Q: The target is a TetR/AcrR family transcriptional regulator from a Chloroflexota bacterium: MVPTAAVTREQRKTARKEAILAAAQGVFAKKGFDGATIADIATAAGVASGTVYLYYESKIDLFAALNARLWEVFIGAMRNADVPPDVRGGTRARIHAVFATASKHRDLLRLVFLNPDPRTEVARRMSNTDEARVQPLVEILQGGMDAGVVRQADPAMLGRLINSLVIIALYQCFIQRDGEDVHAFEDTVIEMIVGALTPS

The starting design is a 74-residue minibinder: DAKKSFEKLSKDDLEEALEILKDEGGDAAKEAVKEIEKYLKSGKNKDKLIKKLLKYQEKRAEKNRAEIKDFFNN

Predicted complex (target, then binder):
Amino acid sequence: MVPTAAVTREQRKTARKEAILAAAQGVFAKKGFDGATIADIATAAGVASGTVYLYYESKIDLFAALNARLWEVFIGAMRNADVPPDVRGGTRARIHAVFATASKHRDLLRLVFLNPDPRTEVARRMSNTDEARVQPLVEILQGGMDAGVVRQADPAMLGRLINSLVIIALYQCFIQRDGEDVHAFEDTVIEMIVGALTPS
Amino acid sequence: DAKKSFEKLSKDDLEEALEILKDEGGDAAKEAVKEIEKYLKSGKNKDKLIKKLLKYQEKRAEKNRAEIKDFFNN
Repeated sequence: MVPTAAVTREQRKTARKEAILAAAQGVFAKKGFDGATIADIATAAGVASGTVYLYYESKIDLFAALNARLWEVFIGAMRNADVPPDVRGGTRARIHAVFATASKHRDLLRLVFLNPDPRTEVARRMSNTDEARVQPLVEILQGGMDAGVVRQADPAMLGRLINSLVIIALYQCFIQRDGEDVHAFEDTVIEMIVGALTPS
Repeated sequence: DAKKSFEKLSKDDLEEALEILKDEGGDAAKEAVKEIEKYLKSGKNKDKLIKKLLKYQEKRAEKNRAEIKDFFNN
């Protein structure tokens, strides 16, 4: 099947944009956010700096795009996990998927955790998305509450706190302990969440 | 610096820019396409081309900030 000219241009535009993002990830990992330049990223991507500027207005915009991609990958992993209907099985499946995703994307996870900049537009943008990022979890929790398998609670607050617990566990496991004892972290997080979710 | 970066674009770079810009809507993208095509044909008026690319980037930046705000607030 021969694609149309419009589809071919969109495919090339998407591939080029992804190549620039991949290059940016590598440059940020090597030099840090402060040390990286648009010129470095352009060189790594095999394009002129002007071409990078046609896609992204700044280094901050590139970093924000990488951060958003990471969280989309985590949300997708949680939603697509093959989950049993019970609290323990469902929690185990989702937490395992999240930790497996973190292990697979460890370099990007490290980049995001070690190069946050709370003084920049990126940090402000990330703060504004906390509710949007937990919304898939809130929907899962609400569904469990409606079905009677999850403890009745404020699903937005519970989702926010569970999300925060998972984030700090990933940081401790993959950043502070360099991936040591992954299964122990998974098991501990699972038991904490099951304890919180199980009806009395 | 966007201006300096646009000033250094080669002919091949500008042909790539056409691929990027032709699928976008909006007056700034259409004007940039027109100026790139004129420059590639004539080799003249690079200053006008750079001005249109900077205007495009300015409008793109405004759109990106609006889209990011909408994304994060929804």

Where do they meet?

A: At a mostly helical site. Binder helices 1 and 2 cover the target's S49, G50, Y53, L54 and Y55, with helix 2 also facing its basic R9, R12, K13 and R16. Binder helix 4 runs past target E57 toward T129. All structures and outcomes here are computed, not measured.

Q: The first mutation is E to M at position 24, in helix 2, where the glutamate forms a salt bridge with target K13. What happens to the bound state?

A: It is predicted to be greatly stabilised. M24 packs against target K13 and Y55, and binder F72 gains contact with target I75. Covering the tyrosine ring with a flexible, nonpolar side chain is probably worth more than the charge pair. This variant becomes the template.

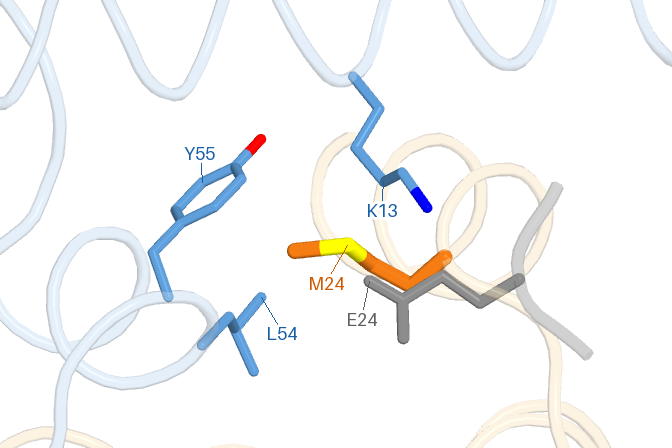
E to M at position 24 near target K13, L54 and Y55, with the old binder laid onto the new pose, the old side chain gray, the new one orange and target residues blue. Dashes in these pictures mark polar contacts in a single prediction; the discussion ignores those that don't recur across predictions.

Q: Next is L to E at position 9, a loop residue resting on target G50. Can this variant out-bind the template?

A: No, it is predicted to fall far short, with no reliable binding pose. Glycine offers no side chain to pair with, so a carboxylate there probably loses water without compensation.

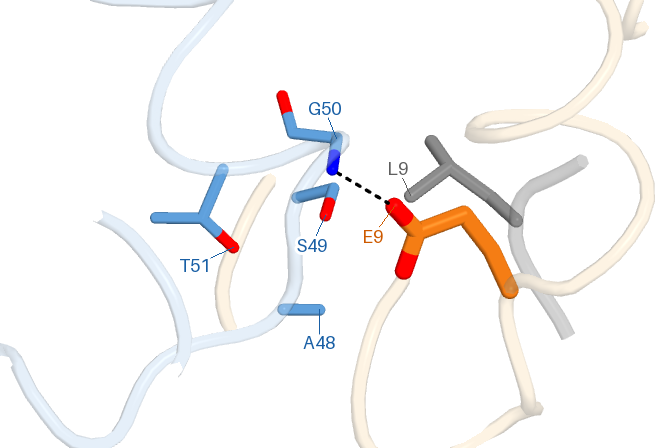
L to E at position 9, with target A48, S49, G50 and T51.

Q: Is A to R at position 2, in helix 1 against target Y53, favourable for binding?

A: Unfavourable, by prediction. R2 keeps the Y53 contact and adds a salt bridge to target E57, while distant binder F72 loses target I75. The local contacts don't explain the decline.

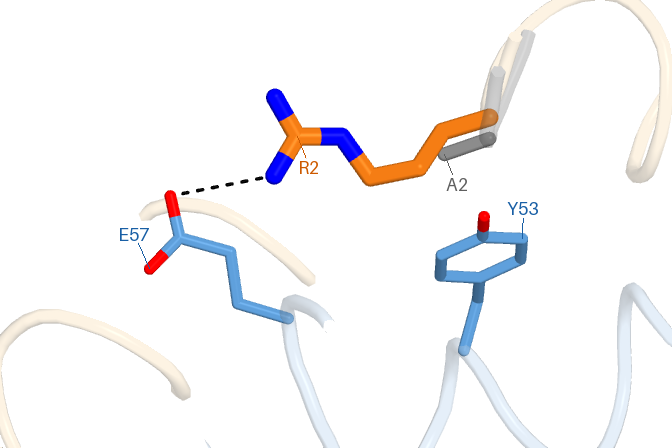
A to R at position 2, with target Y53 and E57.

Q: Binder R65, in helix 4, forms a salt bridge with target E57. After R to K at position 65, how well does the design bind?

A: Probably less well, the predictions say. K65 finds no lasting partner. Binder Q57 gains a hydrogen bond to the backbone of target Y53, but binder N64 loses its own to Y55. Arginine's reach and broad charged group seem to matter beyond charge alone.

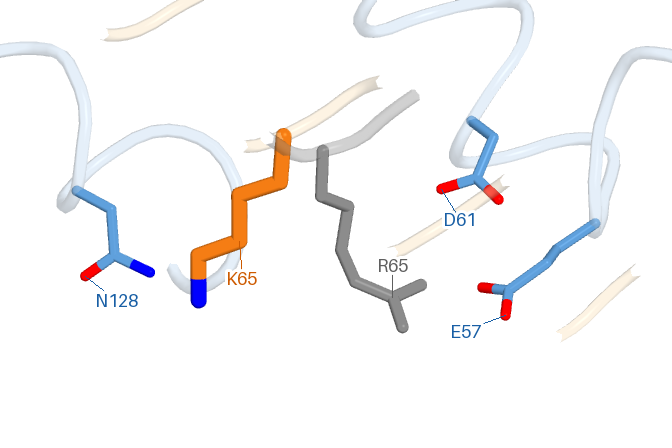
R to K at position 65, with target E57, D61 and N128.

Q: One variant combines S to T at position 5, G to K at 25, Y to V at 56 and F to E at 72. Binder S5 touches target S49 and Y53, and G25 grazes R9. Binder Y56 packs on target L54 and hydrogen-bonds to its backbone, while F72 sits among target A68, W71, I75, A132 and R133. Does complementarity improve?

A: No, predicted binding worsens sharply, and no convincing pose emerges. A charge in F72's largely nonpolar pocket is a plausible cause, as is losing Y56's hydroxyl, but neither is isolated.

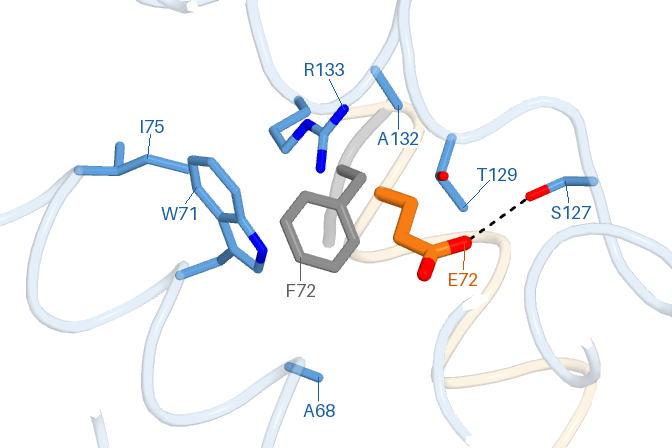
F to E at position 72, with target A68, W71, I75, T129, A132 and R133.

Q: How does E to I at position 19, a helix 2 residue that only brushes target R16, affect the bound state?

A: It is predicted to be destabilised. I19 makes no stable contact. Target R16 swaps its salt bridge from binder D23 to E16, and binder R60 and F72 lose target Y55 and I75. An acid near this basic patch may help even with little direct contact.

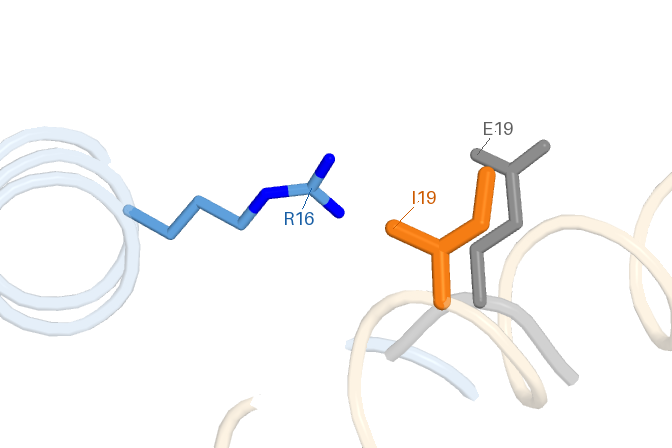
E to I at position 19, with target R16.

Q: Consider F to H at position 6, E to Q at 16 and D to E at 23. Binder F6 lies on target G50, Y53 and L54, and E16 skims V47 and T51. Binder D23 hydrogen-bonds to target R9 through the backbone and forms salt bridges with R12 and R16. Can this variant beat the template?

A: No, it falls far short in the prediction and lacks a dependable pose. Histidine may be too polar for that patch, or the longer acid may misalign the salt bridges.

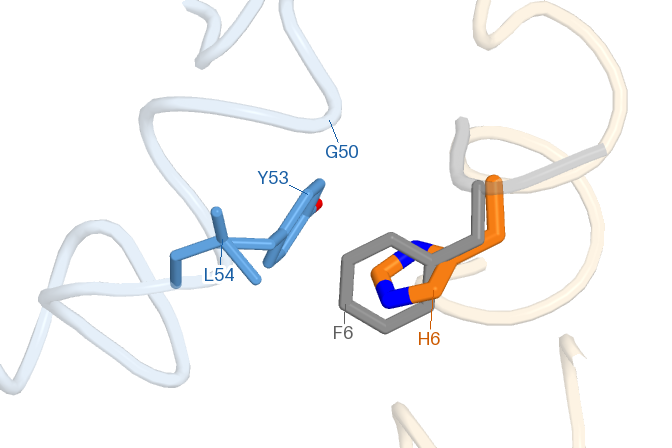
F to H at position 6 on the earlier design's pose, with target G50, Y53 and L54.

Q: Now F to I at position 6 and E to K at 16 come with R to F at 60 and N to E at 64. Binder R60 packs on target Y55 near the like-charged K17, and N64 hydrogen-bonds to Y55's backbone. Favourable or unfavourable?

A: Strongly unfavourable as modelled, with the pose left uncertain. Possible causes include losing F6's ring, putting lysine near a basic surface and replacing N64's amide with an acid that cannot donate hydrogen bonds.

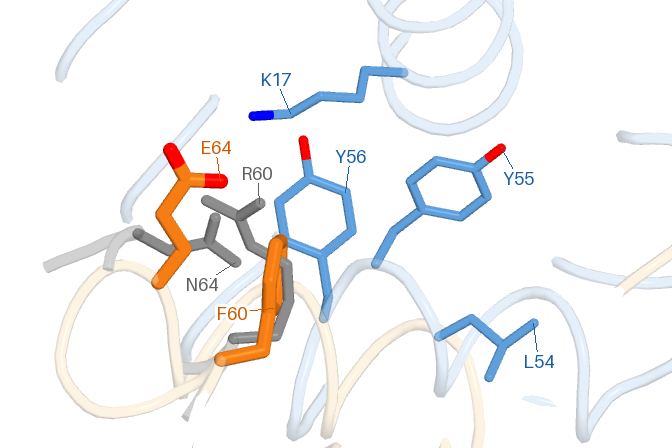
N to E at position 64 and R to F at 60 on the earlier design's pose, with target K17, L54, Y55 and Y56.

Q: Take A to I at position 2, I to D at 20 and A to Y at 61. In that order, the old residues touch target Y53; R16, L54 and Y55; and E57. How well does this variant bind?

A: It is expected to bind far less well, and no trustworthy pose appears. Aspartate against target L54 and Y55 probably disrupts nonpolar packing, though either bulky replacement for alanine could also crowd the interface.

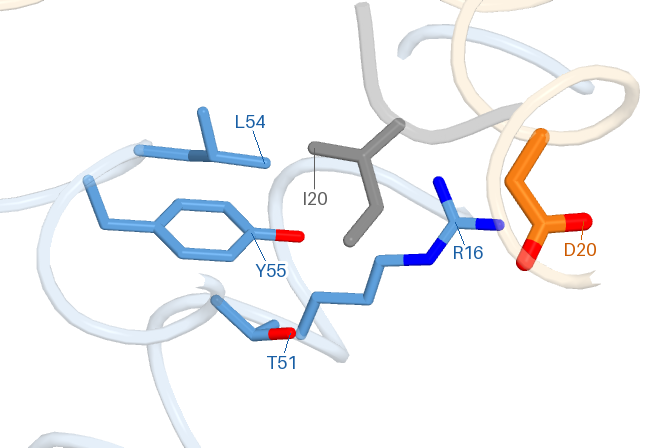
I to D at position 20 on the earlier design's pose, with target R16, T51, L54 and Y55.

Q: What about S to A at position 5, A to G at 61 and K to L at 63? Binder S5 meets target S49 and Y53, A61 meets E57, and K63 has no regular partner. Is the fit better?

A: Yes, predicted binding improves. A5 keeps serine's contacts, G61 only grazes target E57 and D61, and L63 stays clear. Helix 2's salt bridges rearrange, and binder M24 loses target K13. Alanine may steady helix 1, but no single mutation can be credited. This variant becomes the template.

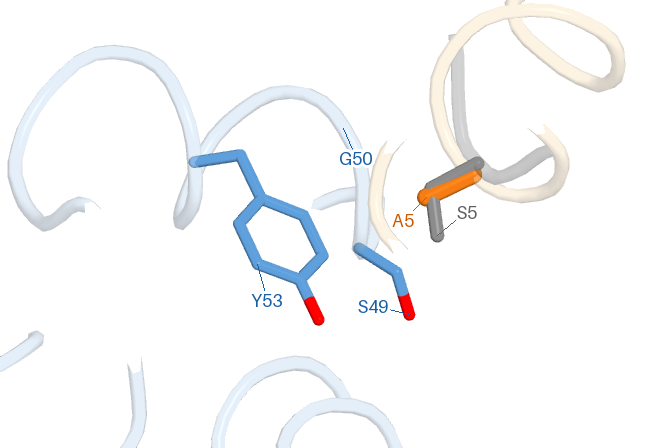
S to A at position 5, with target S49, G50 and Y53.

Q: Then come A to H at position 2, L to S at 9 and D to Q at 23. Binder A2 touches target Y53, L9 covers G50, and D23 now pairs with R9. What is the impact on the bound state?

A: It is heavily destabilised in the prediction, which settles on no clear pose. Uncovering target G50 and removing an acid from the basic patch could each contribute.

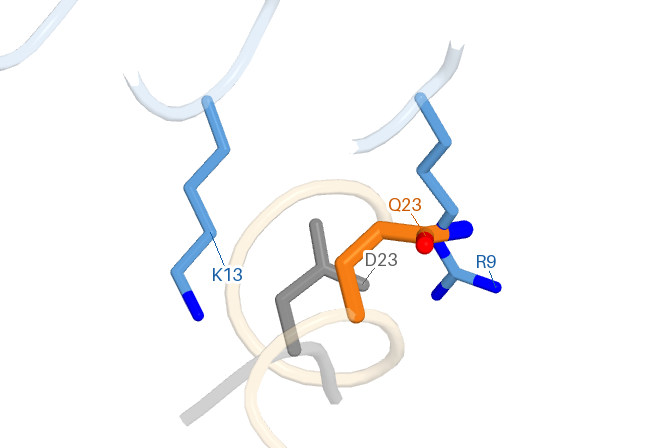
D to Q at position 23 on the earlier design's pose, with target R9 and K13.

Q: Another variant has K to G at position 8, L to M at 9, E to I at 16 and A to P at 32. Binder L9 covers target G50 and E16 pairs with R16, while K8 and A32 make no lasting contact. Can it out-bind the template?

A: Yes, it is predicted to. M9 still covers target G50, and the other new residues stay off the target. Binder D23 regains target R12 and R16, and M24 regains K13, although Y56 loses its hydrogen bond and E19 and R65 lose salt bridges. Methionine's flexibility may suit this spot, but the gain belongs to the set, which becomes the template.

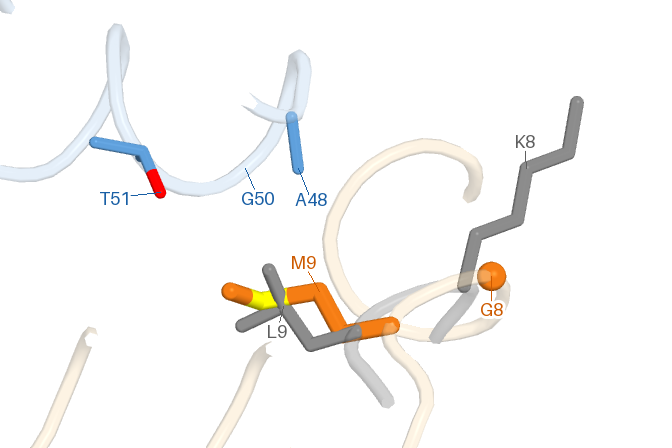
L to M at position 9 and K to G at 8, with target A48, G50 and T51.

Q: Is D to S at position 1, with M to F at 9, R to Q at 60 and F to Y at 71, favourable? Binder D1 brushes target Y53, M9 covers G50, R60 packs on Y55, and F71 on E72.

A: It is predicted to be very unfavourable. S1, F9 and Y71 keep their partners, but Q60 only skims target L54 and Y55. Binder L21, N64 and R65 lose contacts with target L54, D61 and M126, though R65 gains a salt bridge to D61. Poorer cover of Y55, or a rigid ring at position 9, may shift the binder.

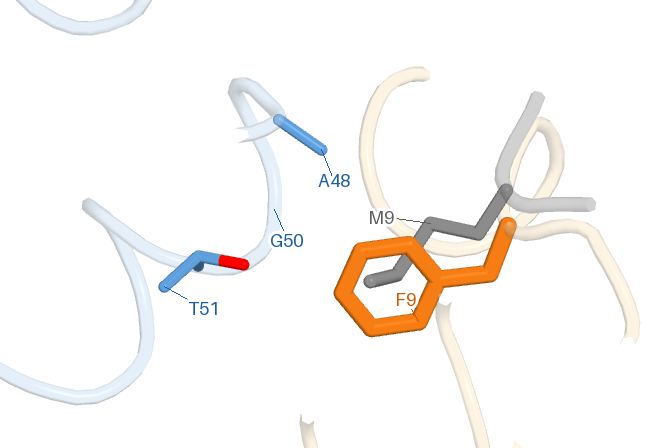
M to F at position 9, with target A48, G50 and T51.

Q: Suppose A to N at position 5, N to W at 64 and F to V at 72. Binder A5 touches target S49 and Y53, N64 hydrogen-bonds to Y55's backbone and D61, and F72 fills its pocket. How well does that bind?

A: Probably far less well, as the prediction yields no credible pose. Tryptophan may be too large for asparagine's polar niche and valine too small for the pocket.

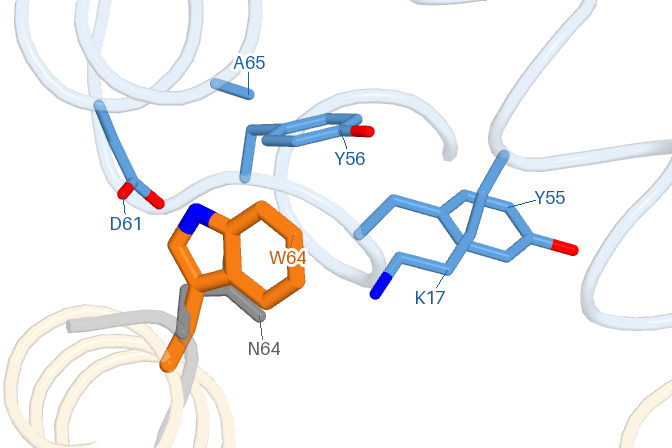
N to W at position 64 on the earlier design's pose, with target K17, Y55, Y56, D61 and A65.

Q: F to V at position 72 also appears with E to Q at 58, R to I at 60 and N to Q at 64. Binder E58 grazes target E57, and the others sit as before. Does complementarity improve?

A: No, computed binding worsens. Q58 still grazes target E57 and I60 retains Y55, but Q64 loses the hydrogen bonds and V72 leaves the pocket for target N128. Binder E67 and I68 also lose target K17 and A64. Helix 4 seems to lose its anchors, though the mutations cannot be separated.

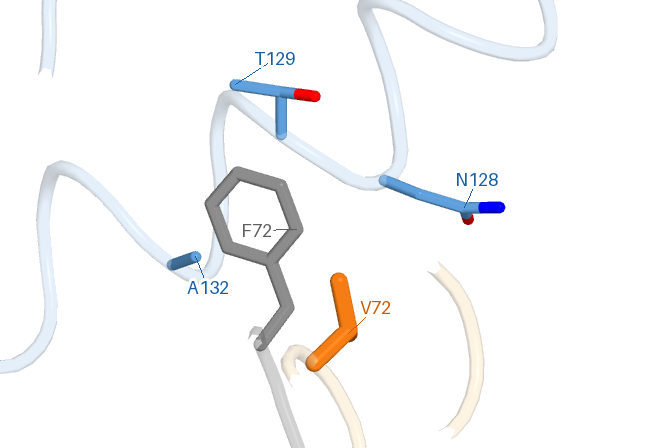
F to V at position 72, with the old binder laid onto the new pose and target N128, T129 and A132.

Q: Try D to W at position 23, M to P at 24, R to W at 60 and N to L at 64. Binder D23 pairs with target R12 and R16, M24 packs on K13 and Y55, and R60 and N64 also engage Y55. How does the bound state respond?

A: It is predicted to be severely destabilised, with no well-defined pose. The new side chains cannot make the old salt bridges or N64's hydrogen bonds, and proline may distort helix 2.

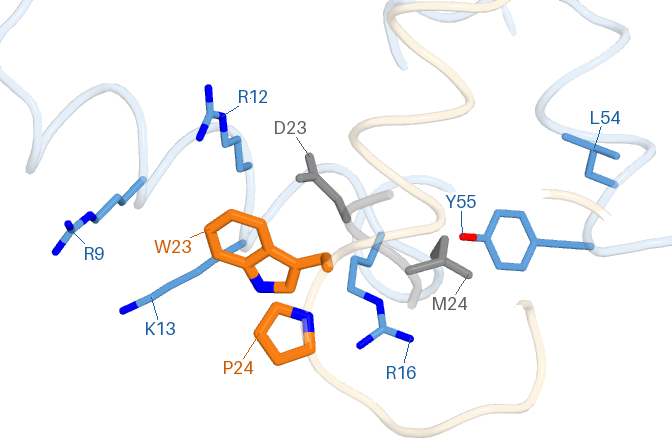
D to W at position 23 and M to P at 24, with target R9, R12, K13, R16, L54 and Y55.

Q: Binder F72 contacts target A68, W71, I75, T129, A132 and R133. Can F to Y at position 72 out-bind the template?

A: No, it is a predicted tie. Y72 keeps target T129, A132 and R133 but leaves the rest, while binder F71 picks up I75 and E19 picks up R16. These gains may offset the loss. The template stays.

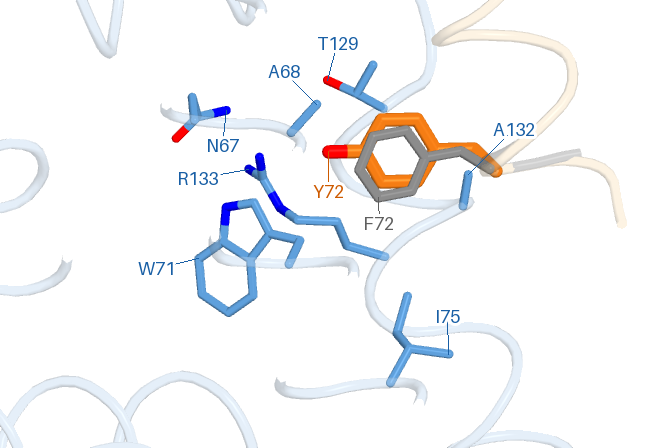
F to Y at position 72, with target A68, W71, I75, T129, A132 and R133.

Q: Which design is best overall?

A: The template carrying A5, G8, M9, I16, M24, P32, G61 and L63, predicted to bind far better than the start, with a confidently modelled interface: DAKKAFEGMSKDDLEIALEILKDMGGDAAKEPVKEIEKYLKSGKNKDKLIKKLLKYQEKRGELNRAEIKDFFNN

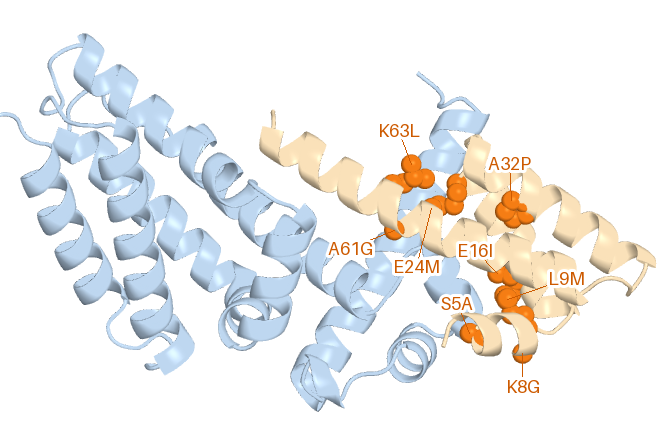
The final complex, with the target pale blue, the binder pale orange and side chains that differ from the start as orange spheres.

Q: What does this target want from a binder?

A: The predictions favour nonpolar cover over target G50, Y53, L54 and Y55. The clearest evidence is for methionine at binder position 24 and against glutamate at 9, where leucine or methionine fits. Alanines at 2 and 5, with F6 and I20, complete that surface.

Around it, they favour acids at binder positions 19 and 23 facing the target's arginines, R65 reaching target E57, and N64 hydrogen-bonding to target Y55 and D61. Position 72 suits phenylalanine or tyrosine. Support for A5, F6, I20, D23 and N64 rests on contacts and combined mutations, so it is less certain.

The predictions argue against putting charges on the nonpolar patches, shrinking the ring at 72, treating lysine as equivalent to arginine at 65, or assuming that an extra salt bridge will help.